User: The target is an acyl carrier protein from Actinomycetes: MMSAQSTTRQGPPGPDPDDRTDAVTRAEAEARILGEVTELLREVIGEEYVVDMEITMATSFNQDLELESIEFVALADRLRGRYGEAVDFVGLLADMDVDQVINMRVGEVVHFIVDSLPTLAPAGSA
The starting minibinder is: SMKEAVLAELSRQFKGKKGEIQRRAPKASREDLDRVVEETRKEFIAFLRIFADGLTPEELYALGKKLLPVFVERAVRRLRKLAAAKAAQ

Co-folded model of the target and the binder:
Amino acid sequence: MMSAQSTTRQGPPGPDPDDRTDAVTRAEAEARILGEVTELLREVIGEEYVVDMEITMATSFNQDLELESIEFVALADRLRGRYGEAVDFVGLLADMDVDQVINMRVGEVVHFIVDSLPTLAPAGSA
Amino acid sequence: SMKEAVLAELSRQFKGKKGEIQRRAPKASREDLDRVVEETRKEFIAFLRIFADGLTPEELYALGKKLLPVFVERAVRRLRKLAAAKAAQ
Repeated sequence: MMSAQSTTRQGPPGPDPDDRTDAVTRAEAEARILGEVTELLREVIGEEYVVDMEITMATSFNQDLELESIEFVALADRLRGRYGEAVDFVGLLADMDVDQVINMRVGEVVHFIVDSLPTLAPAGSA
Repeated sequence: SMKEAVLAELSRQFKGKKGEIQRRAPKASREDLDRVVEETRKEFIAFLRIFADGLTPEELYALGKKLLPVFVERAVRRLRKLAAAKAAQ
């Protein structure tokens, strides 16, 4: 039957491919999305400003990056353009209170995007 | 359209916050106050337009009401920063 193949997904000692892959995939997904969001930030505020500042999951859009209001709008537009088919940014904003939106960090956006992008089952067509 | 009417109403509500913004940033010059309020109003409406196509007019209004105080706070912080920078000169 299937027992050997199903149970062998537990893998050799050390790296369990499924467990290690799931944990590594989450960390890799966060790193990839952080990189993509950082690229969008470079496009919005100018690459010289982003190169001089390390963007991390803890970076605050308002306090650390000090985005001008037009830059904030441009970032939101690019985020929607890149991820909007799979990511409900309106729902994210609707669930946050004023202080959470004002103090939003890059990592909260990255987490939301990663949580919204299925690894094995794509979102239904929109 | 109904969505344009919603955006126009939210724009009027933001303009109605100018008194609050002034009280919360009292050291800002009148010129900076007028400029920042108008800039922030435009950006508030532009932000809402990003999402408008995917929303009903009622949903757009609800989003705008949620975000109105956020953009008010952004205007206040920007004005306080401008006033502090001018005082340090």
How does it sit on the target?

Expert: Every structure here, and every gain, loss or tie, is computed rather than measured. Binder helix 2 lays F47, I50 and F51 across a largely nonpolar patch that includes target F72, V73, A76, V90 and L93, while its E43 hydrogen-bonds to target S69. From helix 3, L63, V70 and E73 touch target V90, V101 and I102, respectively. Binder K66, R74 and K81 add polar links.

User: Take the best design so far as the template. What happens to binding with K to I at position 66?

Expert: It is predicted to fall sharply. Binder K66 hydrogen-bonds to the target backbone at A94 and M96, which isoleucine's side chain cannot do. That may explain the loss, though the mutant has no reliable pose.

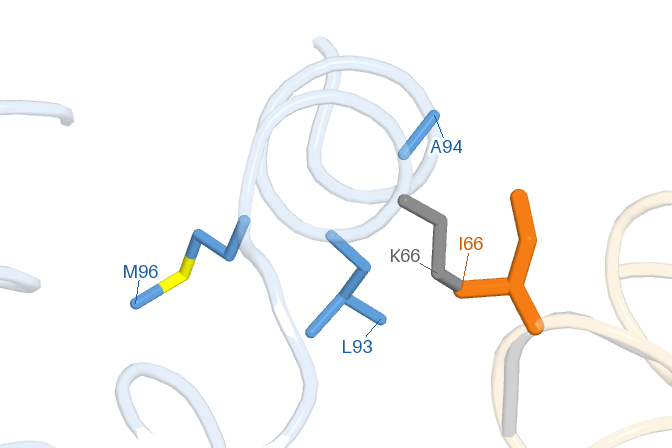
K to I at position 66 is overlaid on the template's pose, with the old side chain gray, the new one orange, and target L93, A94 and M96 blue. In every panel, a dashed line is a polar contact in that particular model; some don't hold up in repeat predictions, and the text doesn't count them.

User: Does E to F at position 73 make binding tighter or looser?

Expert: Tighter, by prediction, so this mutant becomes the template. Both side chains rest against target I102, but a nonpolar ring probably suits that neighbour better than a charged carboxylate. Binder R77 also gains a hydrogen bond to the backbone of target N62.

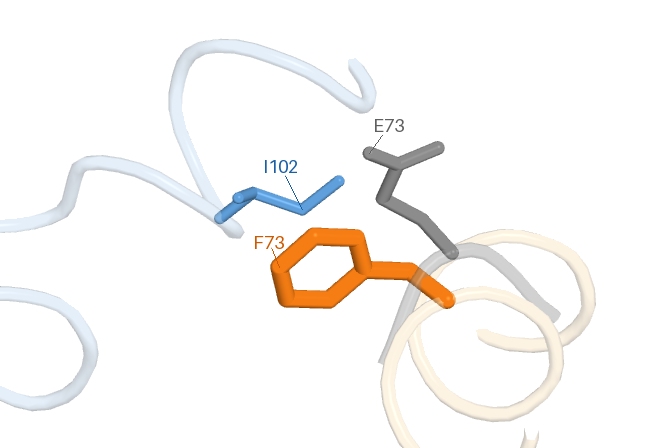
E to F at position 73 is shown beside target I102.

User: Does the mutant with L to Q at position 63, R to A at position 78 and K to A at position 81 bind less well?

Expert: Yes, it is expected to bind far less well, and it cannot be placed with confidence. In the template, L63 covers target V90 and L93, R78 grazes target E68, and K81 forms salt bridges with target E66 and E68. Lost nonpolar packing and lost charge pairing could both contribute.

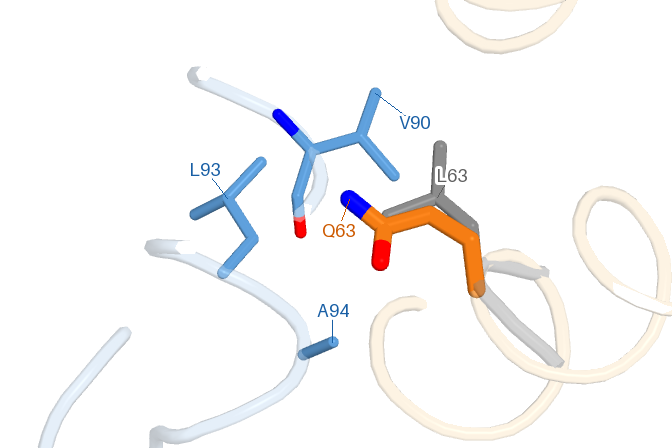
L to Q at position 63 is overlaid on the template's pose near target V90, L93 and A94.

User: Say whether combining A to L at position 46, F to I at position 51 and L to P at position 67 hurts or helps.

Expert: It hurts predicted binding badly and leaves the pose uncertain. Binder A46 and L67 only brush the target, whereas F51 sits against target R80, F89 and V90. Removing the ring may cost packing, and proline may disrupt helix 3, but these effects cannot be separated.

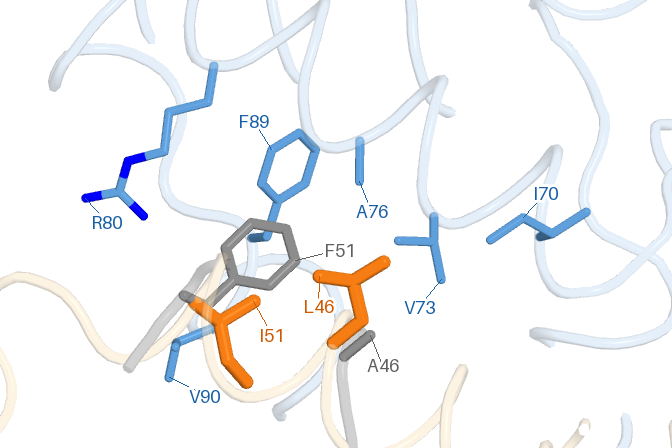
F to I at position 51 and A to L at position 46 appear with target V73, R80, F89 and V90.

User: Classify R to F at position 77 as affinity-enhancing, affinity-reducing or neutral.

Expert: Strongly affinity-reducing, as modelled. Binder R77 hydrogen-bonds to the target backbone at N62 and L67, while phenylalanine just leans on target E66. A bulky, nonpolar ring seems poorly suited to this acidic loop.

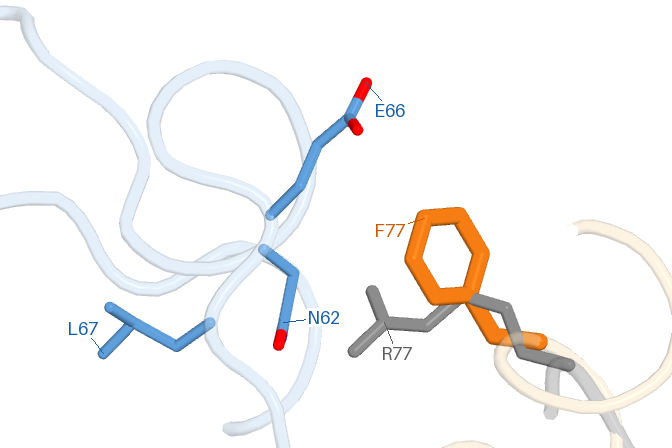
R to F at position 77 is shown with target N62, E66 and L67.

User: What happens with F to W at position 47, F to G at position 51 and F to D at position 71?

Expert: Computed binding drops steeply, and no dependable pose emerges. The template's three rings together contact a patch including target F72, V73, F89 and L93. Enlarging one, removing another and replacing the third with a charge plausibly spoils that fit, though no single change can be blamed.

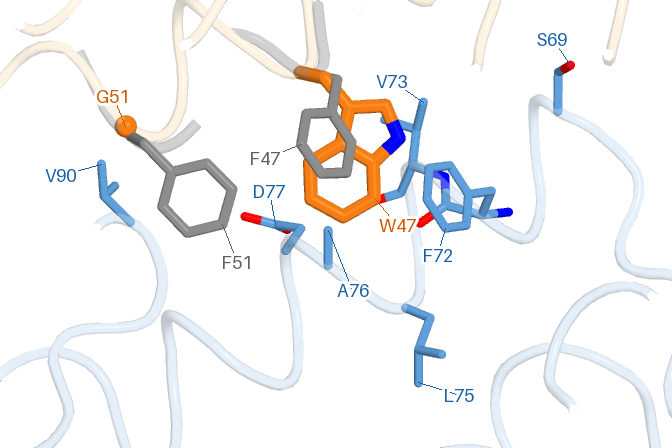
F to W at position 47 and F to G at position 51 are overlaid on the template's pose near target F72, V73 and V90.

User: Is binding tighter or looser with A to E at position 46, F to Y at position 51 and F to H at position 71?

Expert: Much looser, the prediction says, with the placement unresolved. Binder A46 lies by target V73, binder F51 by target F89 and V90, and binder F71 by target F72. Each change adds polarity beside nonpolar surface, which may be their shared cost.

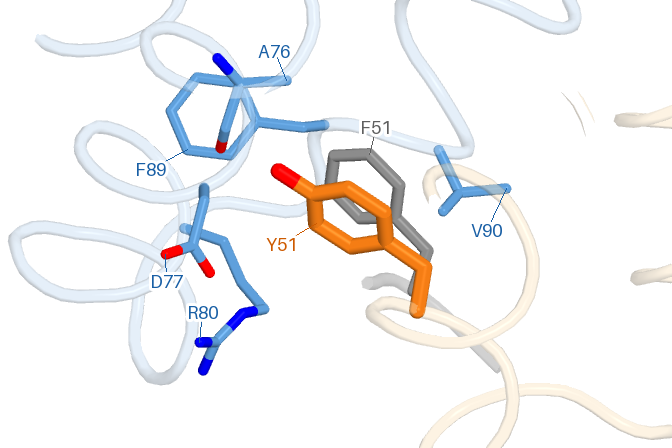
F to Y at position 51 is overlaid on the template's pose near target R80, F89 and V90.

User: Does the mutant with E to D at position 43 bind less well?

Expert: No, it is predicted to bind far better and becomes the template. Aspartate keeps the hydrogen bond and packing with target S69, and now also touches target I70 and hydrogen-bonds to its backbone. Binder F71 gains contact with target S69 too. The shorter side chain may let the binder settle closer to the start of this target helix.

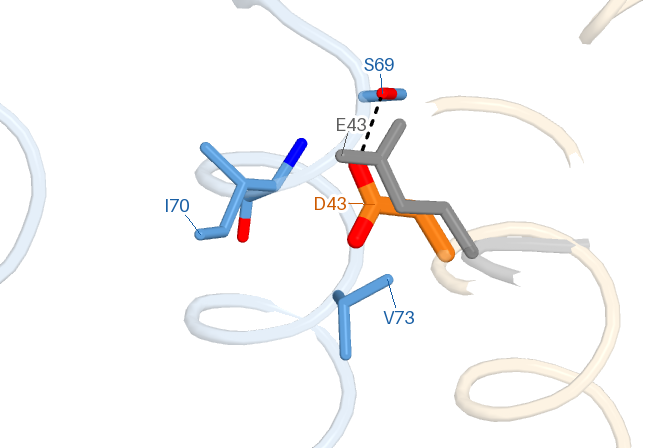
E to D at position 43 is shown with target S69, I70 and V73.

User: Does K to W at position 66 hurt or help?

Expert: It hurts greatly in the prediction, which offers no trustworthy pose. The template's K66 donates hydrogen bonds to the backbone of target L93, A94 and M96. Lysine's flexible, charged tip probably suits the carbonyls at this helix end in a way that neither tryptophan nor isoleucine can match.

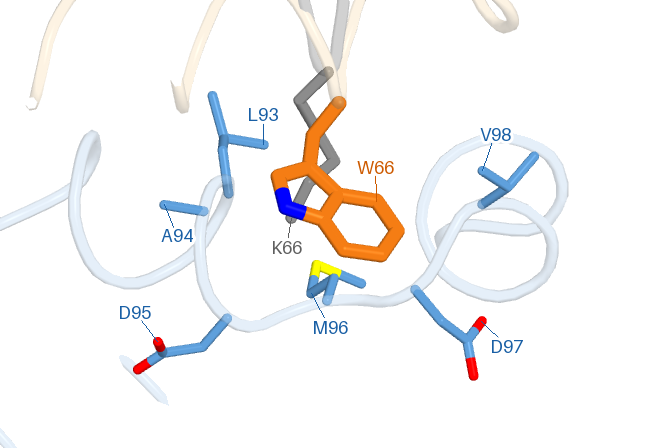
K to W at position 66 is shown with target L93, A94 and M96.

User: How would you classify L to I at position 67?

Expert: Neutral for predicted affinity, so the template keeps leucine. Binder L67 skims target L93 and V101, and isoleucine skims only the former. Contact with target V73 passes from binder F47 to F71. Such a lightly engaged position apparently tolerates a similar side chain.

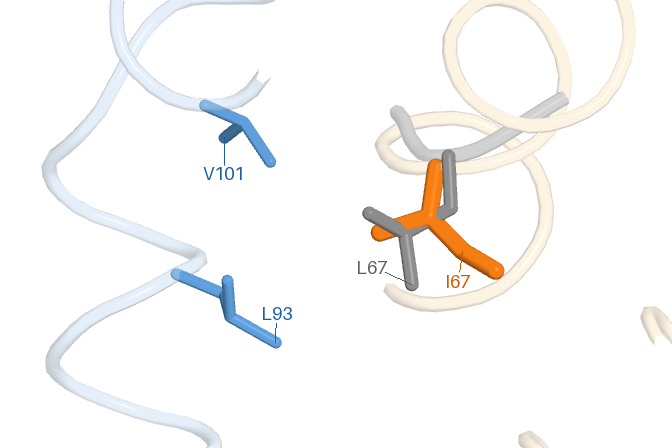
L to I at position 67 appears beside target L93 and V101.

User: What happens to binding with D to A at position 43?

Expert: It is expected to stay put, and the template retains D43. Alanine still touches target S69 but gives up both hydrogen bonds and the contact with target I70. Binder R74 gains a hydrogen bond to target S69, while binder F71 loses its contact there. Aspartate's advantage over glutamate may therefore owe more to size than to hydrogen bonding.

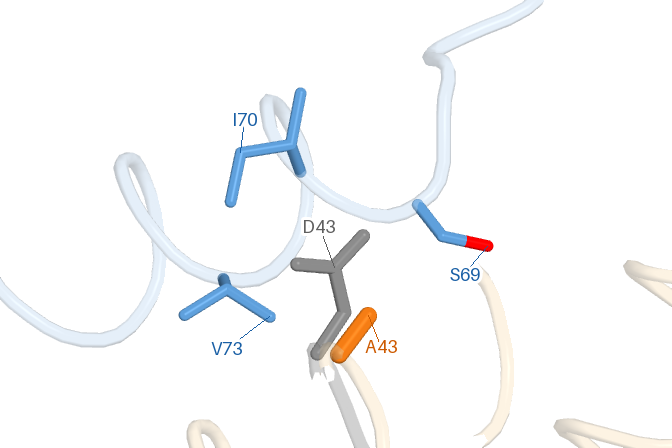
D to A at position 43 is shown with target S69, I70 and V73.

User: Does I to K at position 50 tighten or loosen binding?

Expert: It loosens modelled binding severely, and the mutant's position is uncertain. Binder I50 nestles among target V73, A76, D77 and R80, with its backbone hydrogen-bonded to that arginine. Despite the nearby acid, the site seems to prefer a compact, nonpolar side chain.

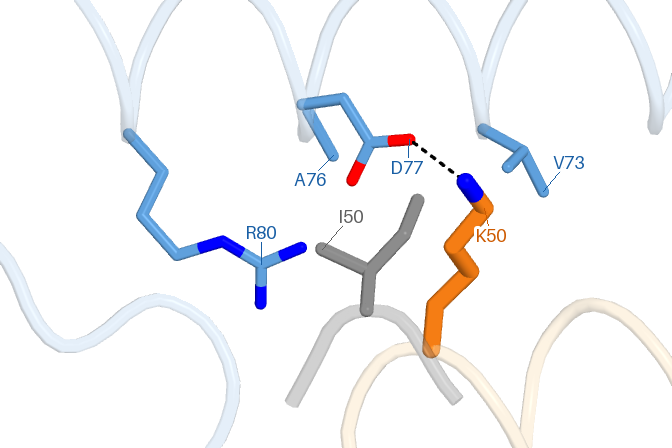
I to K at position 50 appears among target V73, A76, D77 and R80.

User: Is binding weaker with F to Q at position 71, R to Y at position 77 and K to H at position 81?

Expert: Yes, it is predicted to be weaker. Binder Q71 hydrogen-bonds to target S69, and binder Y77 bonds to the target backbone at Q63 instead of N62 and L67. Binder H81 replaces the salt bridges to target E66 and E68 with a hydrogen bond to E66. Meanwhile, binder F47 loses target F72 and A76, and binder D43 nears the like-charged target E68. These shifts may outweigh the new bonds.

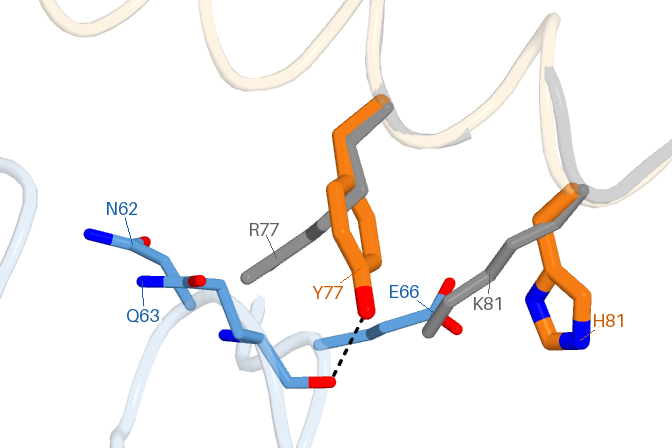
R to Y at position 77 and K to H at position 81 appear near target N62, Q63 and E66, with the template overlaid on the mutant's pose.

User: Say whether I to Y at position 50 hurts or helps.

Expert: It hurts computed binding substantially. Tyrosine keeps contact with target V73 and hydrogen-bonds to target D77, but loses target A76 and R80. Binder D43 also loses its hydrogen bonds, suggesting that the large ring displaces helix 2.

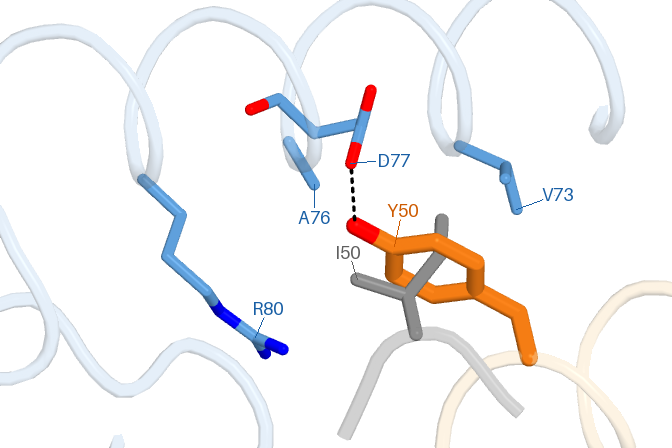
I to Y at position 50 is shown with target V73, A76, D77 and R80.

User: Classify the mutant with L to Y at position 63, V to S at position 70 and F to M at position 71.

Expert: Strongly affinity-reducing by prediction, with no convincing bound arrangement. The template's L63 meets target V90 and L93, its V70 meets target V101 and I102, and its F71 meets target S69. Tyrosine might crowd its site and serine might weaken nonpolar packing, but neither is tested alone.

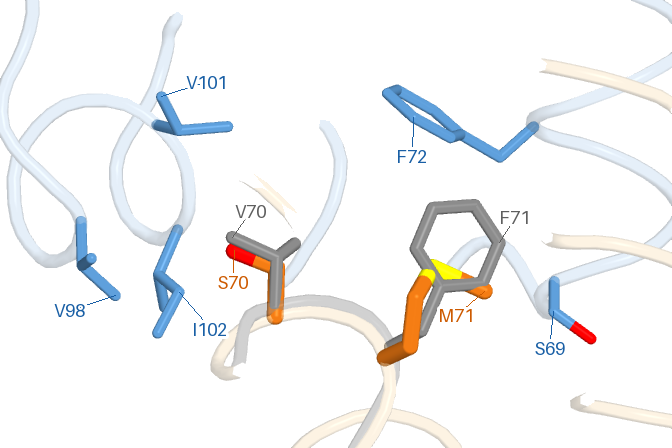
V to S at position 70 and F to M at position 71 are overlaid on the template's pose near target S69, V101 and I102.

User: What happens with L to M at position 55, R to M at position 74 and R to K at position 77?

Expert: Predicted binding goes up, and all three changes enter the template. Binder M55 keeps the contact with target V90. Binder M74 stays against target S69 and F72 but loses the hydrogen bond to target N62. Binder K77 keeps only the bond to that asparagine's backbone. Methionine may suit target F72 better than arginine does, but the contacts do not clearly explain the gain.

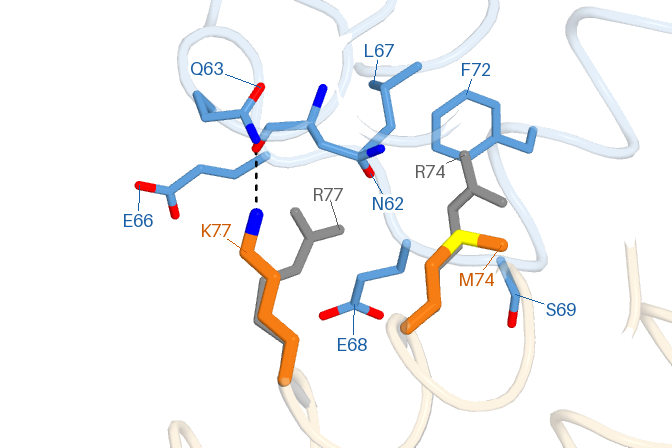
R to M at position 74 and R to K at position 77 appear with target N62, L67, S69 and F72.

User: Is binding tighter or looser with K to N at position 77?

Expert: Neither, as modelled, so the template keeps K77. Asparagine makes no lasting target contact, and binder I50 loses its backbone bond to target R80. Lysine's hydrogen bond to the backbone of target N62 therefore looks dispensable.

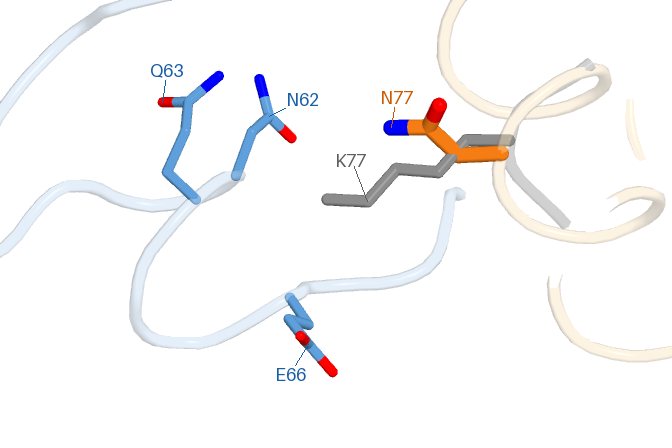
K to N at position 77 is shown with target N62, Q63 and E66.

User: Does the mutant with I to Q at position 50 bind less well?

Expert: Yes, far less well in the prediction, and without a settled pose. Polar glutamine probably cannot reproduce isoleucine's snug fit against target V73 and A76, in keeping with the lysine and tyrosine results.

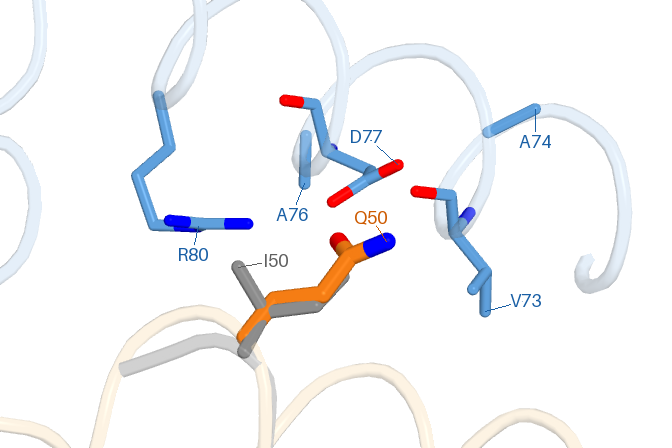
I to Q at position 50 is overlaid on the template's pose near target V73, A76, D77 and R80.

User: Which design ranks highest, and what does this target want?

Expert: The highest-ranked design is: SMKEAVLAELSRQFKGKKGEIQRRAPKASREDLDRVVEETRKDFIAFLRIFADGMTPEELYALGKKLLPVFVFMAVKRLRKLAAAKAAQ

It differs from the start by carrying D43, M55, F73, M74 and K77, and is predicted to bind far better, with a confidently modelled interface.

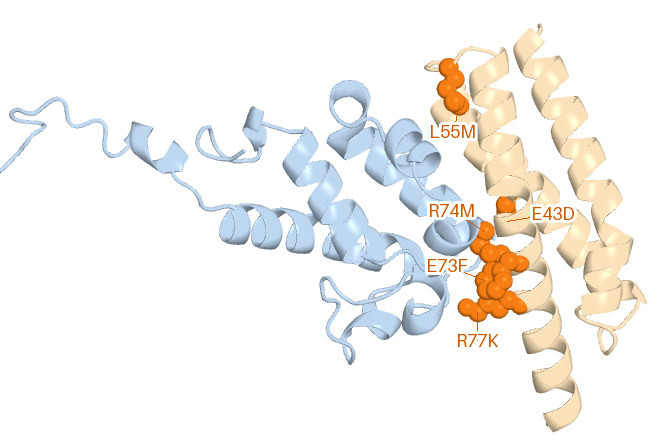
The whole complex shows the target in pale blue and the binder in pale orange, with side chains that differ from the start as orange spheres.

The predictions favor a nonpolar binder face, with I50 against target V73 and A76, and F73 against target I102. Binder F47, F51, L63 and V70 complete that face, though the evidence for them comes from contacts and combined changes, as it does for M55 and M74. Around it, they favor a short residue at binder position 43 and a lysine at 66 to meet the target backbone. Binder K81 may help by pairing with target E66.

They argue against charged, polar or bulky replacements at binder position 50, hydrophobic ones at 66, and an aromatic ring at 77, where lysine and asparagine fare about equally.